# Mutating a minibinder against a DUF659 domain

The starting design is a 66-residue helical minibinder, modelled with its first and third helices lying against a largely helical site. Its target is a DUF659 domain-containing protein from Rhizophagus irregularis.

Target sequence: MTPTREEYLYKLVDLSENSHTANYVAQVVGEIIEKLDQIKYQRLCIAHAVNLIACDIVKESFGDRLLRKVNTLGSFFKSSHQAGAKLTQLIKENNIRGGGIKLYCKTRWTTASDSVDSIIRLETVLEQIITNDSNLLNDKVKRVIQTRNFFSDLRILSFVLNPLRKAVLALESKSATLGDCFLSLI

Starting binder sequence: DDSSLSIFIIIASAVTVVLAFVLSGGGSEEEREIALEEINKLKKKFPDHPRVQRILKRAEEILKLT

Structure prediction before any mutation:
């Protein structure tokens, strides 16, 4: 078990009992700072491992095929003025929060989570376009939207990617916050 | 197609267990040992799948650090 708040509180109580020696105070503060640095290093190692897992997940066959379809949709709606305008219109009419399709960038796996979620939010709108305005879509885009289990598969991928992103953010935030909080107390 | 989803779900389940340890600040030593044993069983199930092996090895490393 890594050091806890209780362990640091114990060291602060010990300082109050030995408050008369400057050398003792410096030693205890130094030990606390070194322990916090070890915890920070450990959390960054875990964050790195989580990032590598996420990269491998999006490259695995299931994730890779889905993300290629996601990019087909994103590229099309960004490049087609008519389809893009219709999408924007329907987003407003259906009061969909979060805006339109977000593109996936292969160099940052966290964009995959955002991109997948953007398309999940637009499921109803994309189905409306298929039903009412299919002439705005090319055959490739139609096949993607009409792929059996496309949206349910996106939800499976999102279910896995969202916790991974939250874990990385939490690990990186805690590493910075713990050290900063302790130093601000001195 | 169906096999790729099955592999993905197995990997996702293992990763989800590891993330529960990370986000909760760790579990009991007994819970960690059970999770490590299940990861080792999965590593043996997919001996010829390098990406799955890498993912499972990293999950194991995370459990040992938490």
């Amino acid at each position: 078990m890594t050091p806890t708040r209780e362990e640091y509180l114990y060291k602060l109580v010990d300082l109050s009992e030995n408050s008369h020696t400057a050398n003792y105070v410096a030693q205890v503060v130094g030990e606390i700072i070194e322990k916090l640095d070890q915890i920070k290093y450990q959390r960054l190692c875990i964050a790195h491992a989580v990032n590598l897992i996420a990269c491998d997940i999006v490259k695995e066959s299931f994730g890779d095929r889905l993300l290629r379809k996601v990019n087909t949709l994103g590229s099309f709606f960004k490049s087609s003025h008519q389809a893009g305008a219709k999408l924007t219109q329907l987003i407003k009419e259906n009061n969909i929060r979060g805006g339109g399709i977000k593109l996936y960038c292969k160099t940052r796996w966290t964009t995959a989570s955002d991109s997948v979620d953007s398309i999940i939010r637009l499921e109803t709108v994309l189905e409306q376009i298929i039903t009412n305005d299919s002439n705005l879509l090319n055959d490739k885009v139609k096949r993607v939207i009409q792929t059996r289990n496309f949206f349910s598969d996106l939800r499976i991928l999102s279910f896995v990617l969202n916790p991974l992103r939250k874990a990385v953010l939490a690990l990186e935030s805690k590493s910075a916050t713990l050290g900063d909080c302790f130093l601000s107390l001195i | 197609d169906d096999s790729s989803l099955s592999i993905f779900i197995i990997i996702a389940s293992a990763v989800t267990v590891v993330l529960a340890f990370v986000l909760s600040g760790g579990g009991s030593e007994e819970e960690r040992e059970i999770a490590l044993e299940e990861i080792n069983k999965l590593k043996k199930k997919f001996p010829d799948h390098p990406r799955v092996q890498r993912i499972l090895k990293r999950a194991e490393e995370i459990l040992k650090l938490t």

Binder helix 1 covers a hydrophobic surface, with F8 touching the target's I57, F62, I156, L157 and V160. On binder helix 3, I62 meets the target's I46 and A49, while R51 forms salt bridges with the target's D56 and E60.

No experiment stands behind these structures or outcomes; all are computed predictions. Each trial mutates the binder's working design, the best so far, and is compared with it.

## Trial 1

How is binding affected by D to E at position 1 with R to K at position 51?

Result: Predicted binding is greatly impaired. No reliable pose emerges, and the starting design stays. Both mutations preserve charge, but lysine lacks the broad guanidinium group that binder R51 offers the target's D56 and E60. That may matter more than the change to D1, which only grazed the target, though the two are not separated.

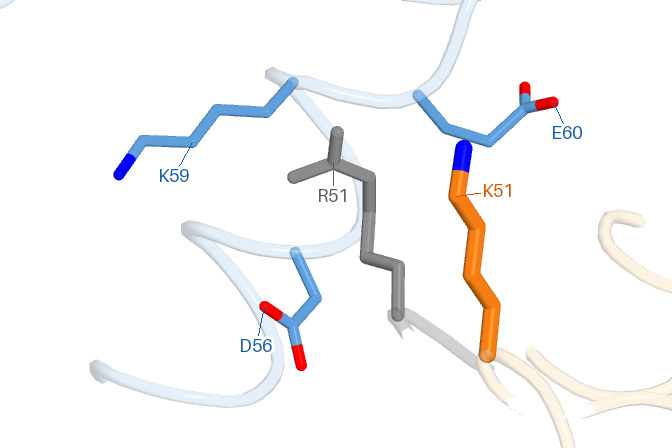
R to K at position 51 beside target D56, K59 and E60, with the old side chain gray, the new one orange and target residues blue. Only one of the repeated predictions is pictured each time, with dashes for its possible hydrogen bonds; the description keeps to bonds found in a majority of the models.

## Trial 2

With A to S at position 12 and I to L at position 62, would the binder lose grip?

Result: No, its predicted grip tightens, and both mutations enter the working design. Binder S12 touches target V160, as alanine did. Binder L62 keeps target I46 and A49 and adds I53, perhaps because leucine branches farther from the backbone. Elsewhere, binder L65 gains target C45, while binder L19 and V22 shed some contacts. This trial alone cannot divide the credit.

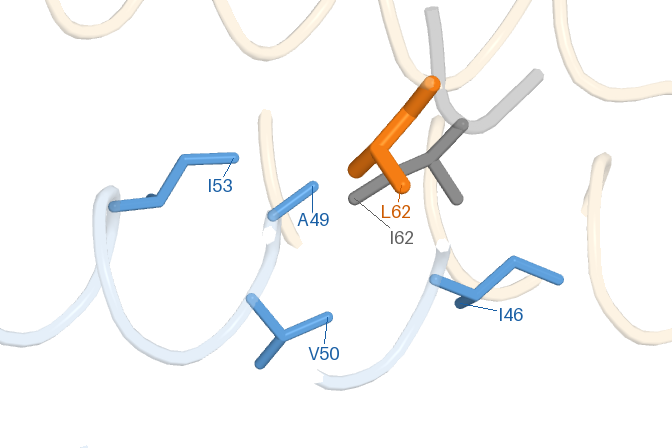
I to L at position 62, with target I46, A49, V50 and I53.

## Trial 3

If only variants that improve binding are worth making, does F to Y at position 8 qualify?

Result: It doesn't; predicted binding falls sharply, and the mutation is dropped. The variant has no dependable pose. Tyrosine adds only a hydroxyl, but binder F8 sits among hydrophobic target side chains, where that group probably lacks room or a hydrogen-bond partner.

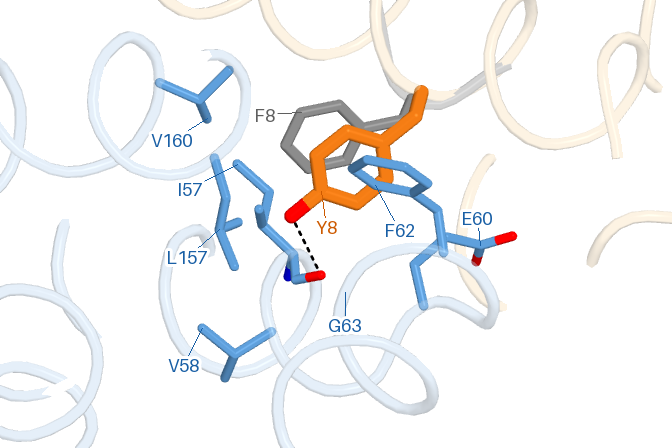
F to Y at position 8, with target I57, F62, L157 and V160.

## Trial 4

What is the binding outcome of R to N at position 51?

Result: Binding is predicted to be much weaker, so arginine stays. Binder R51 lay along the target's D56, K59 and E60, pairing its charge with D56. Short, neutral asparagine loses that salt bridge and only brushes K59 and E60. This acidic patch appears to call for a long, positive side chain.

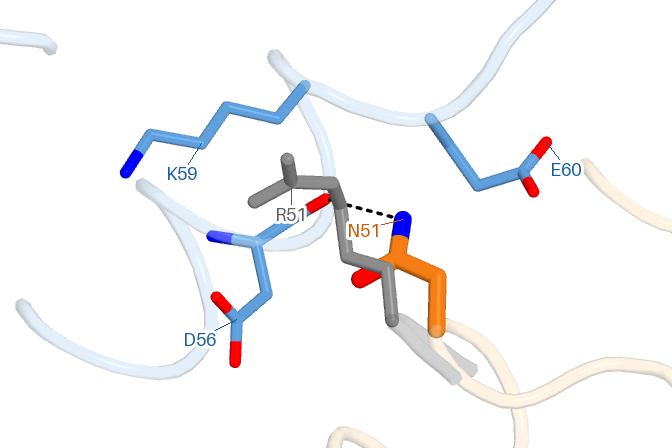
R to N at position 51, with target D56, K59 and E60.

## Trial 5

Would L to Y at position 5, F to M at position 8 and H to E at position 49 loosen the binder's hold?

Result: Yes, the predicted hold loosens greatly, and none is kept. No convincing pose remains. Binder L5 and F8 both rested on target F62 and I156, so that packing is altered twice, while position 49 gains a negative charge near target E60. Any of these could be responsible.

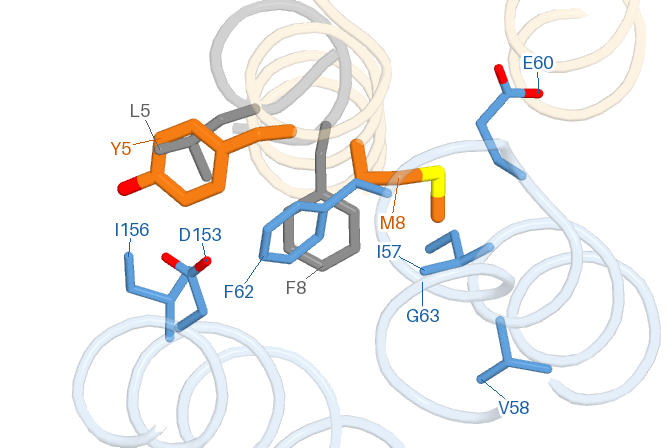
F to M at position 8 and L to Y at position 5, laid onto the earlier pose, with target I57, F62 and I156.

## Trial 6

Does L to F at position 19 qualify as an improvement?

Result: It doesn't; modelled binding drops steeply, and leucine stays. Binder L19 touched target V50 and L185, whereas the variant cannot be placed with confidence. Phenylalanine is also hydrophobic, so the likely problem is fitting its larger, rigid ring.

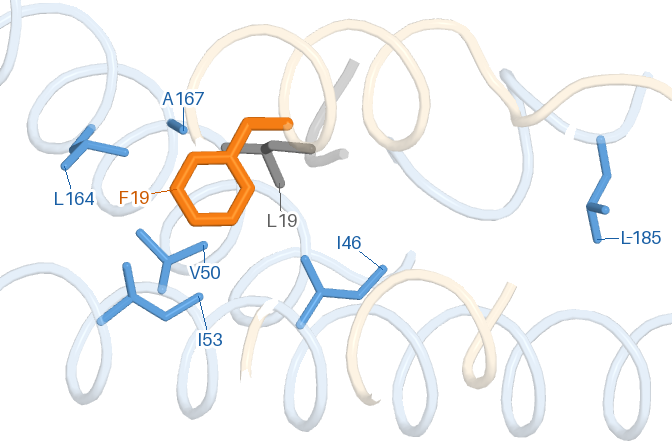
L to F at position 19, with target V50, L164, A167 and L185.

## Trial 7

What happens to binding with F to Y at position 8 and V to Q at position 52?

Result: Predicted binding is severely impaired, and the pair is discarded. The pose is unresolved. Binder V52 made only glancing contact with target E60, and glutamine there does not rescue the tyrosine, which caused a large predicted loss alone in trial 3.

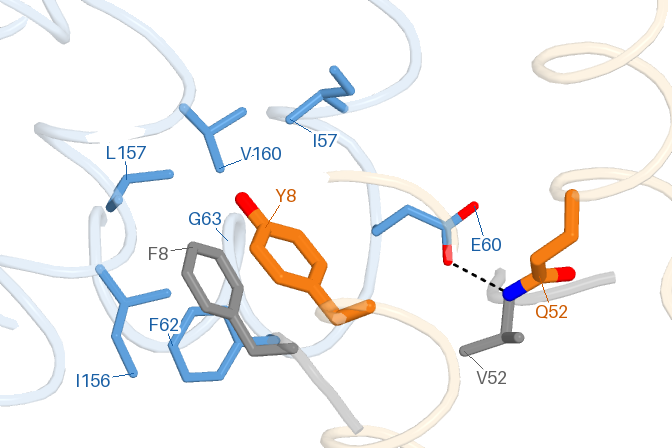
F to Y at position 8 and V to Q at position 52, with target I57, E60, F62 and V160.

## Trial 8

Would A to T at position 59 cost the binder grip?

Result: No, its grip is predicted to tighten, and threonine joins the working design. Either residue only skims target I53, so direct contact does not explain the gain. Binder V15 now reaches target I57 and binder V52 reaches target E60, suggesting a small adjustment in how the helices sit.

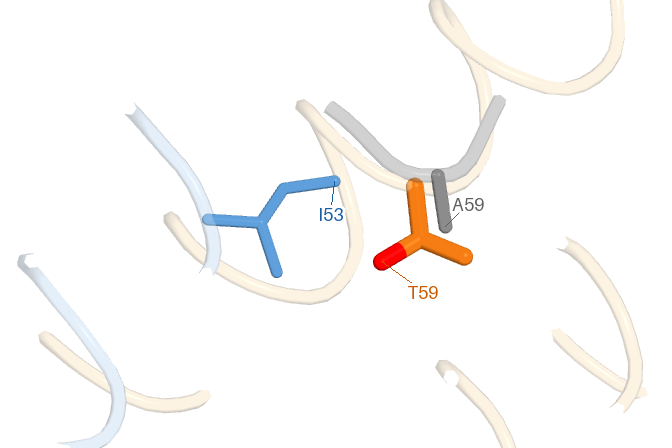
A to T at position 59, with target I53.

## Trial 9

On a budget for stronger binders only, do S to Y at position 4, F to M at position 8 and R to D at position 51 qualify together?

Result: They don't; predicted binding plunges, and all are dropped. No trustworthy pose is found. The mutations remove binder S4's hydroxyl from its place by target R65, take away the F8 ring, and put a negative charge near target D56 and E60. Repulsion is plausible, but no single cause is isolated.

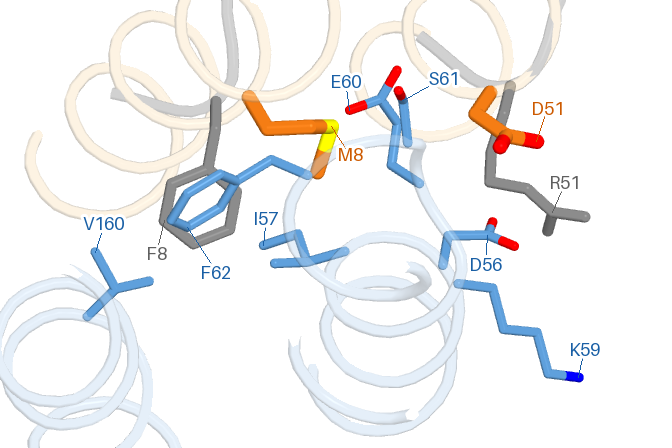
F to M at position 8 and R to D at position 51, laid onto the earlier pose, with target D56, I57, E60 and F62.

## Trial 10

How does binding respond to S to E at position 4, L to Y at position 19 and R to N at position 51?

Result: Computed binding is far weaker, and the working design stands. The pose is uncertain. Asparagine at 51 was already costly alone, and tyrosine at 19 resembles the phenylalanine of trial 6. Glutamate at 4 could in principle pair with target R65, but its own effect cannot be read here.

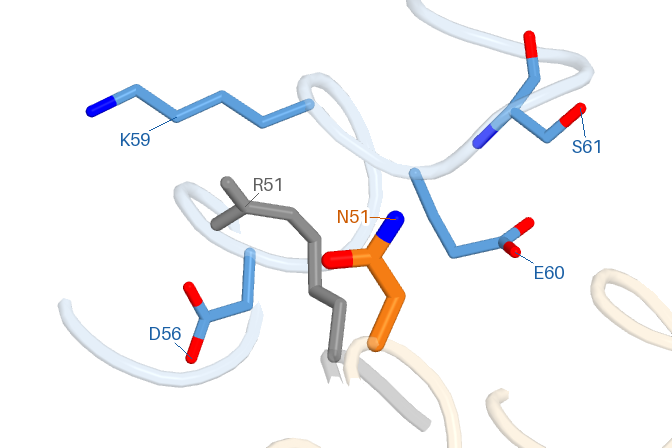
R to N at position 51, laid onto the earlier pose, with target D56, K59 and E60.

## Trial 11

Would the binder lose its hold with D to L at position 1, S to Y at position 4 and F to Q at position 8?

Result: Yes, a large loss is predicted, and none is retained. The variant has no credible pose. Binder D1 and S4 had made a salt bridge and a hydrogen bond with target R65. Putting polar glutamine into the hydrophobic site of binder F8 may be the greater cost, though the mutations are not tested separately.

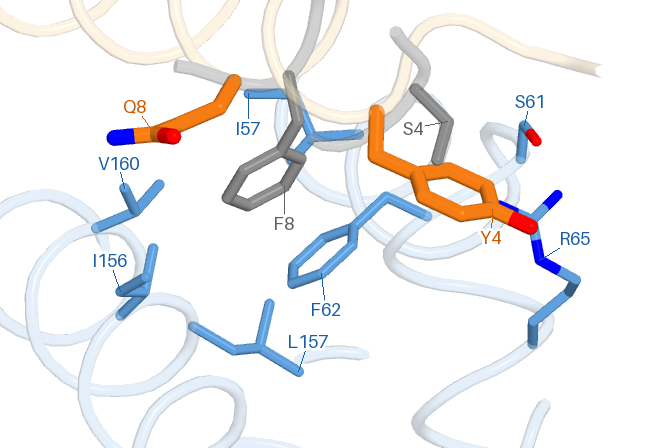
F to Q at position 8 and S to Y at position 4, laid onto the earlier pose, with target I57, F62, R65 and V160.

## Trial 12

Does L to I at position 5 with S to R at position 12 make the cut for improved binding?

Result: It doesn't; expected binding goes far down, and both are dropped. No firm pose emerges. Binder S12 sat against target V160, where a long, charged arginine may not fit. Isoleucine could also disturb the packing of binder position 5 on target F62 and I156.

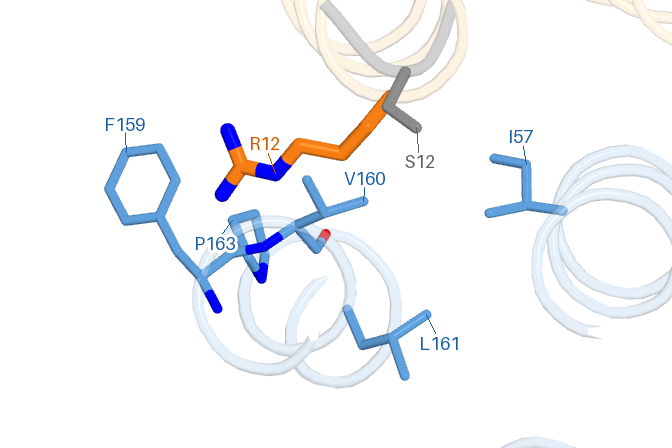
S to R at position 12, laid onto the earlier pose, with target I57, F159, V160 and P163.

## Trial 13

How does binding fare with L to I at position 62?

Result: Predicted binding is greatly impaired, so leucine stays. Binder L62 reached target I46, A49, V50 and I53; isoleucine keeps only I46 and A49. Binder V15, V22 and V52 also lose contacts, and a regained salt bridge from binder R51 to target E60 does not compensate. This reversal suggests leucine's shape contributed to the gain in trial 2.

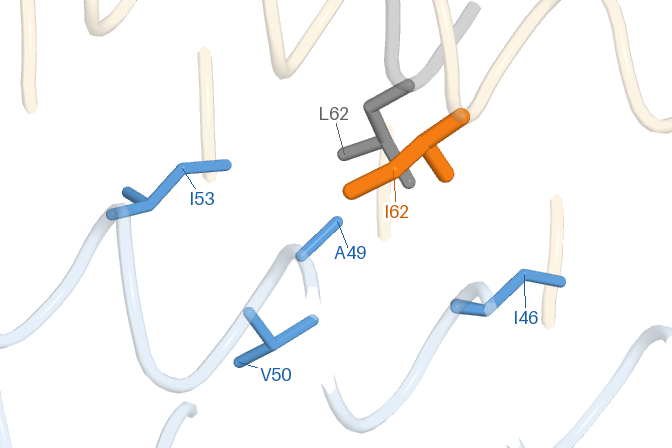
L to I at position 62, with target I46, A49, V50 and I53.

## Trial 14

Would T to I at position 59 weaken the grip?

Result: Yes, the modelled grip loosens, and threonine is retained. Both side chains just graze target I53, so the contacts offer no explanation. Threonine outperforms both the smaller alanine and the larger isoleucine in these predictions.

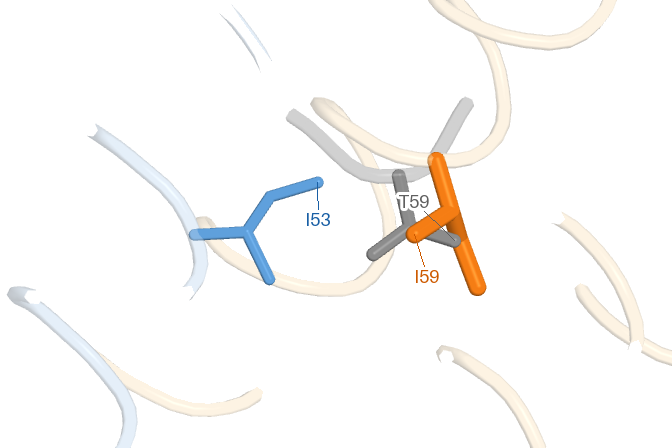
T to I at position 59, with target I53.

## Trial 15

If a variant must improve binding to be made, does S to A at position 4 qualify?

Result: It doesn't; predicted binding is about flat, and serine stays. Alanine loses the hydrogen bond to target R65 but still rests on target F62. That bond seems to add little, perhaps because water can satisfy the same groups.

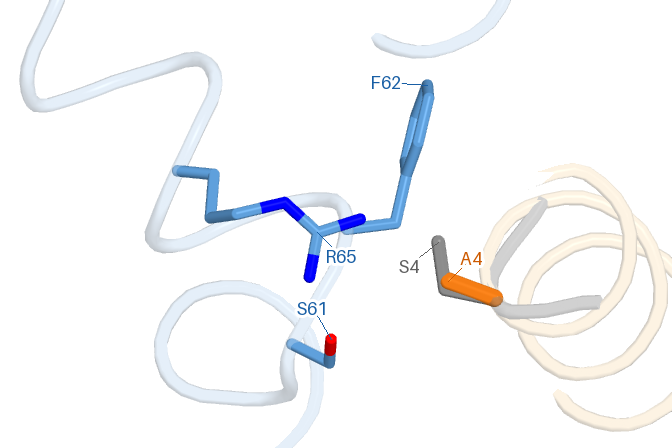
S to A at position 4, with target S61, F62 and R65.

## Trial 16

What is the binding outcome of T to L at position 16, L to F at position 36 and R to K at position 58?

Result: Predicted binding improves, and all three enter the working design. Binder T16 had no lasting target contact, whereas leucine covers target P163 and L164. Binder position 36 stays off the interface, and K58 keeps arginine's packing on target L52 and I53 and its salt bridge to D56. Binder D1 loses its salt bridge to target R65. The new hydrophobic contact is a plausible source of the gain, but is not isolated.

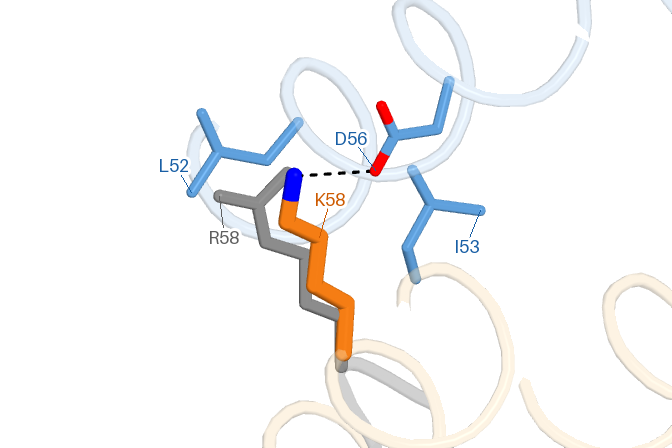
R to K at position 58, with target L52, I53 and D56.

## Trial 17

Would the binder lose grip with L to W at position 23?

Result: Yes, its predicted grip loosens, so leucine stays. Tryptophan adds target A167 and A170 to the existing L171 contact, but binder L19 loses target V50, which binder L62 picks up. The bulky ring may gain its contacts at the expense of neighbouring packing.

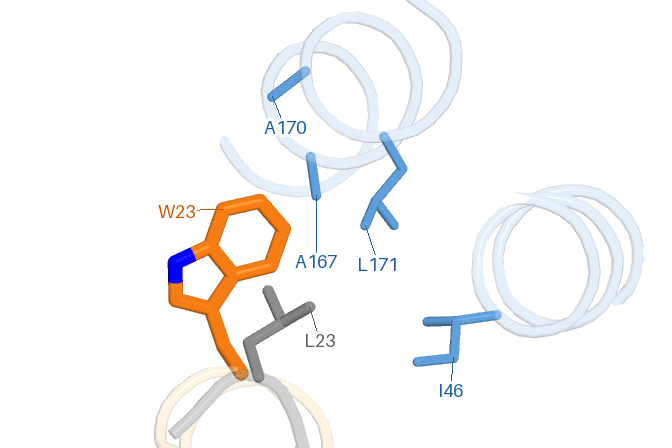
L to W at position 23, with target I46, A167, A170 and L171.

## Trial 18

Does L to A at position 19 earn a place among variants that improve binding?

Result: It doesn't; predicted binding falls heavily, and the mutation is dropped. Alanine no longer reaches target V50, the pose shifts, and binder S4 loses its packing on target F62. With the aromatic variants also faring poorly, this position appears to need leucine's intermediate size.

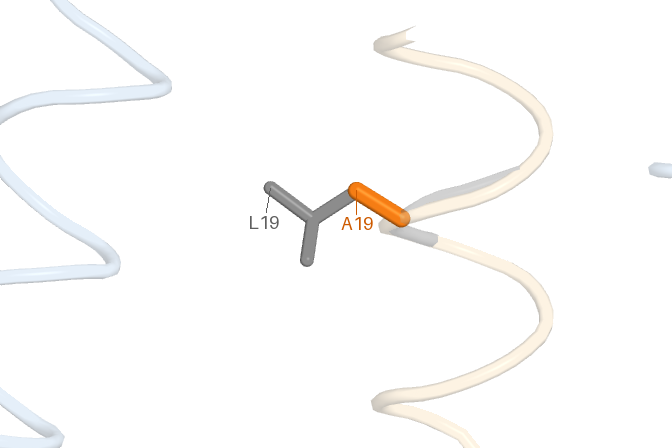
L to A at position 19, with the old binder laid onto the new pose and no target residue near enough to draw.

## What the target wants

The best design comes from trial 16 and carries S12, L16, F36, K58, T59 and L62. It has a confidently modelled interface and is predicted to bind far better than the start.

Final binder sequence: DDSSLSIFIIISSAVLVVLAFVLSGGGSEEEREIAFEEINKLKKKFPDHPRVQRILKKTEELLKLT

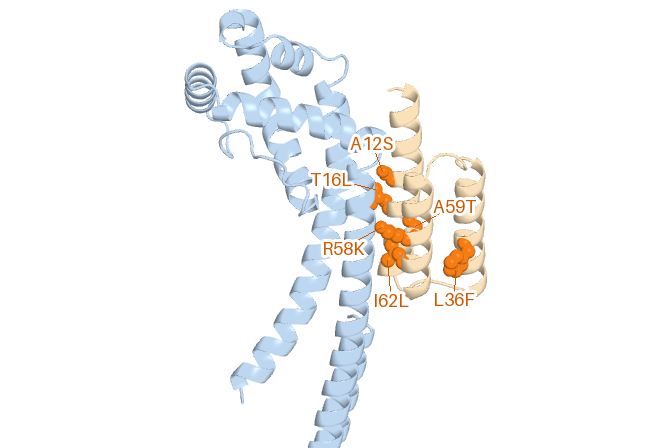
The final complex, with the target pale blue, the binder pale orange and side chains that differ from the start as orange spheres.

The predictions favor closely fitted hydrophobic side chains. On binder helix 1, that means phenylalanine at 8 against the target's I57, F62, I156, L157 and V160, and leucine at 19 against target V50. Leucine at 16, covering target P163 and L164, and a small residue at 12 also look suitable, though neither is tested alone.

On binder helix 3, they favor leucine at 62 against the target's I46, A49 and I53, threonine at 59, and arginine at 51 beside the target's D56 and E60. Lysine at 58 can also pair with target D56, while the hydrogen bond from binder position 4 appears dispensable.

The predictions argue against tyrosine at binder position 8, a ring or a very small side chain at 19, tryptophan at 23, a short neutral residue at 51, and isoleucine at 59 or 62.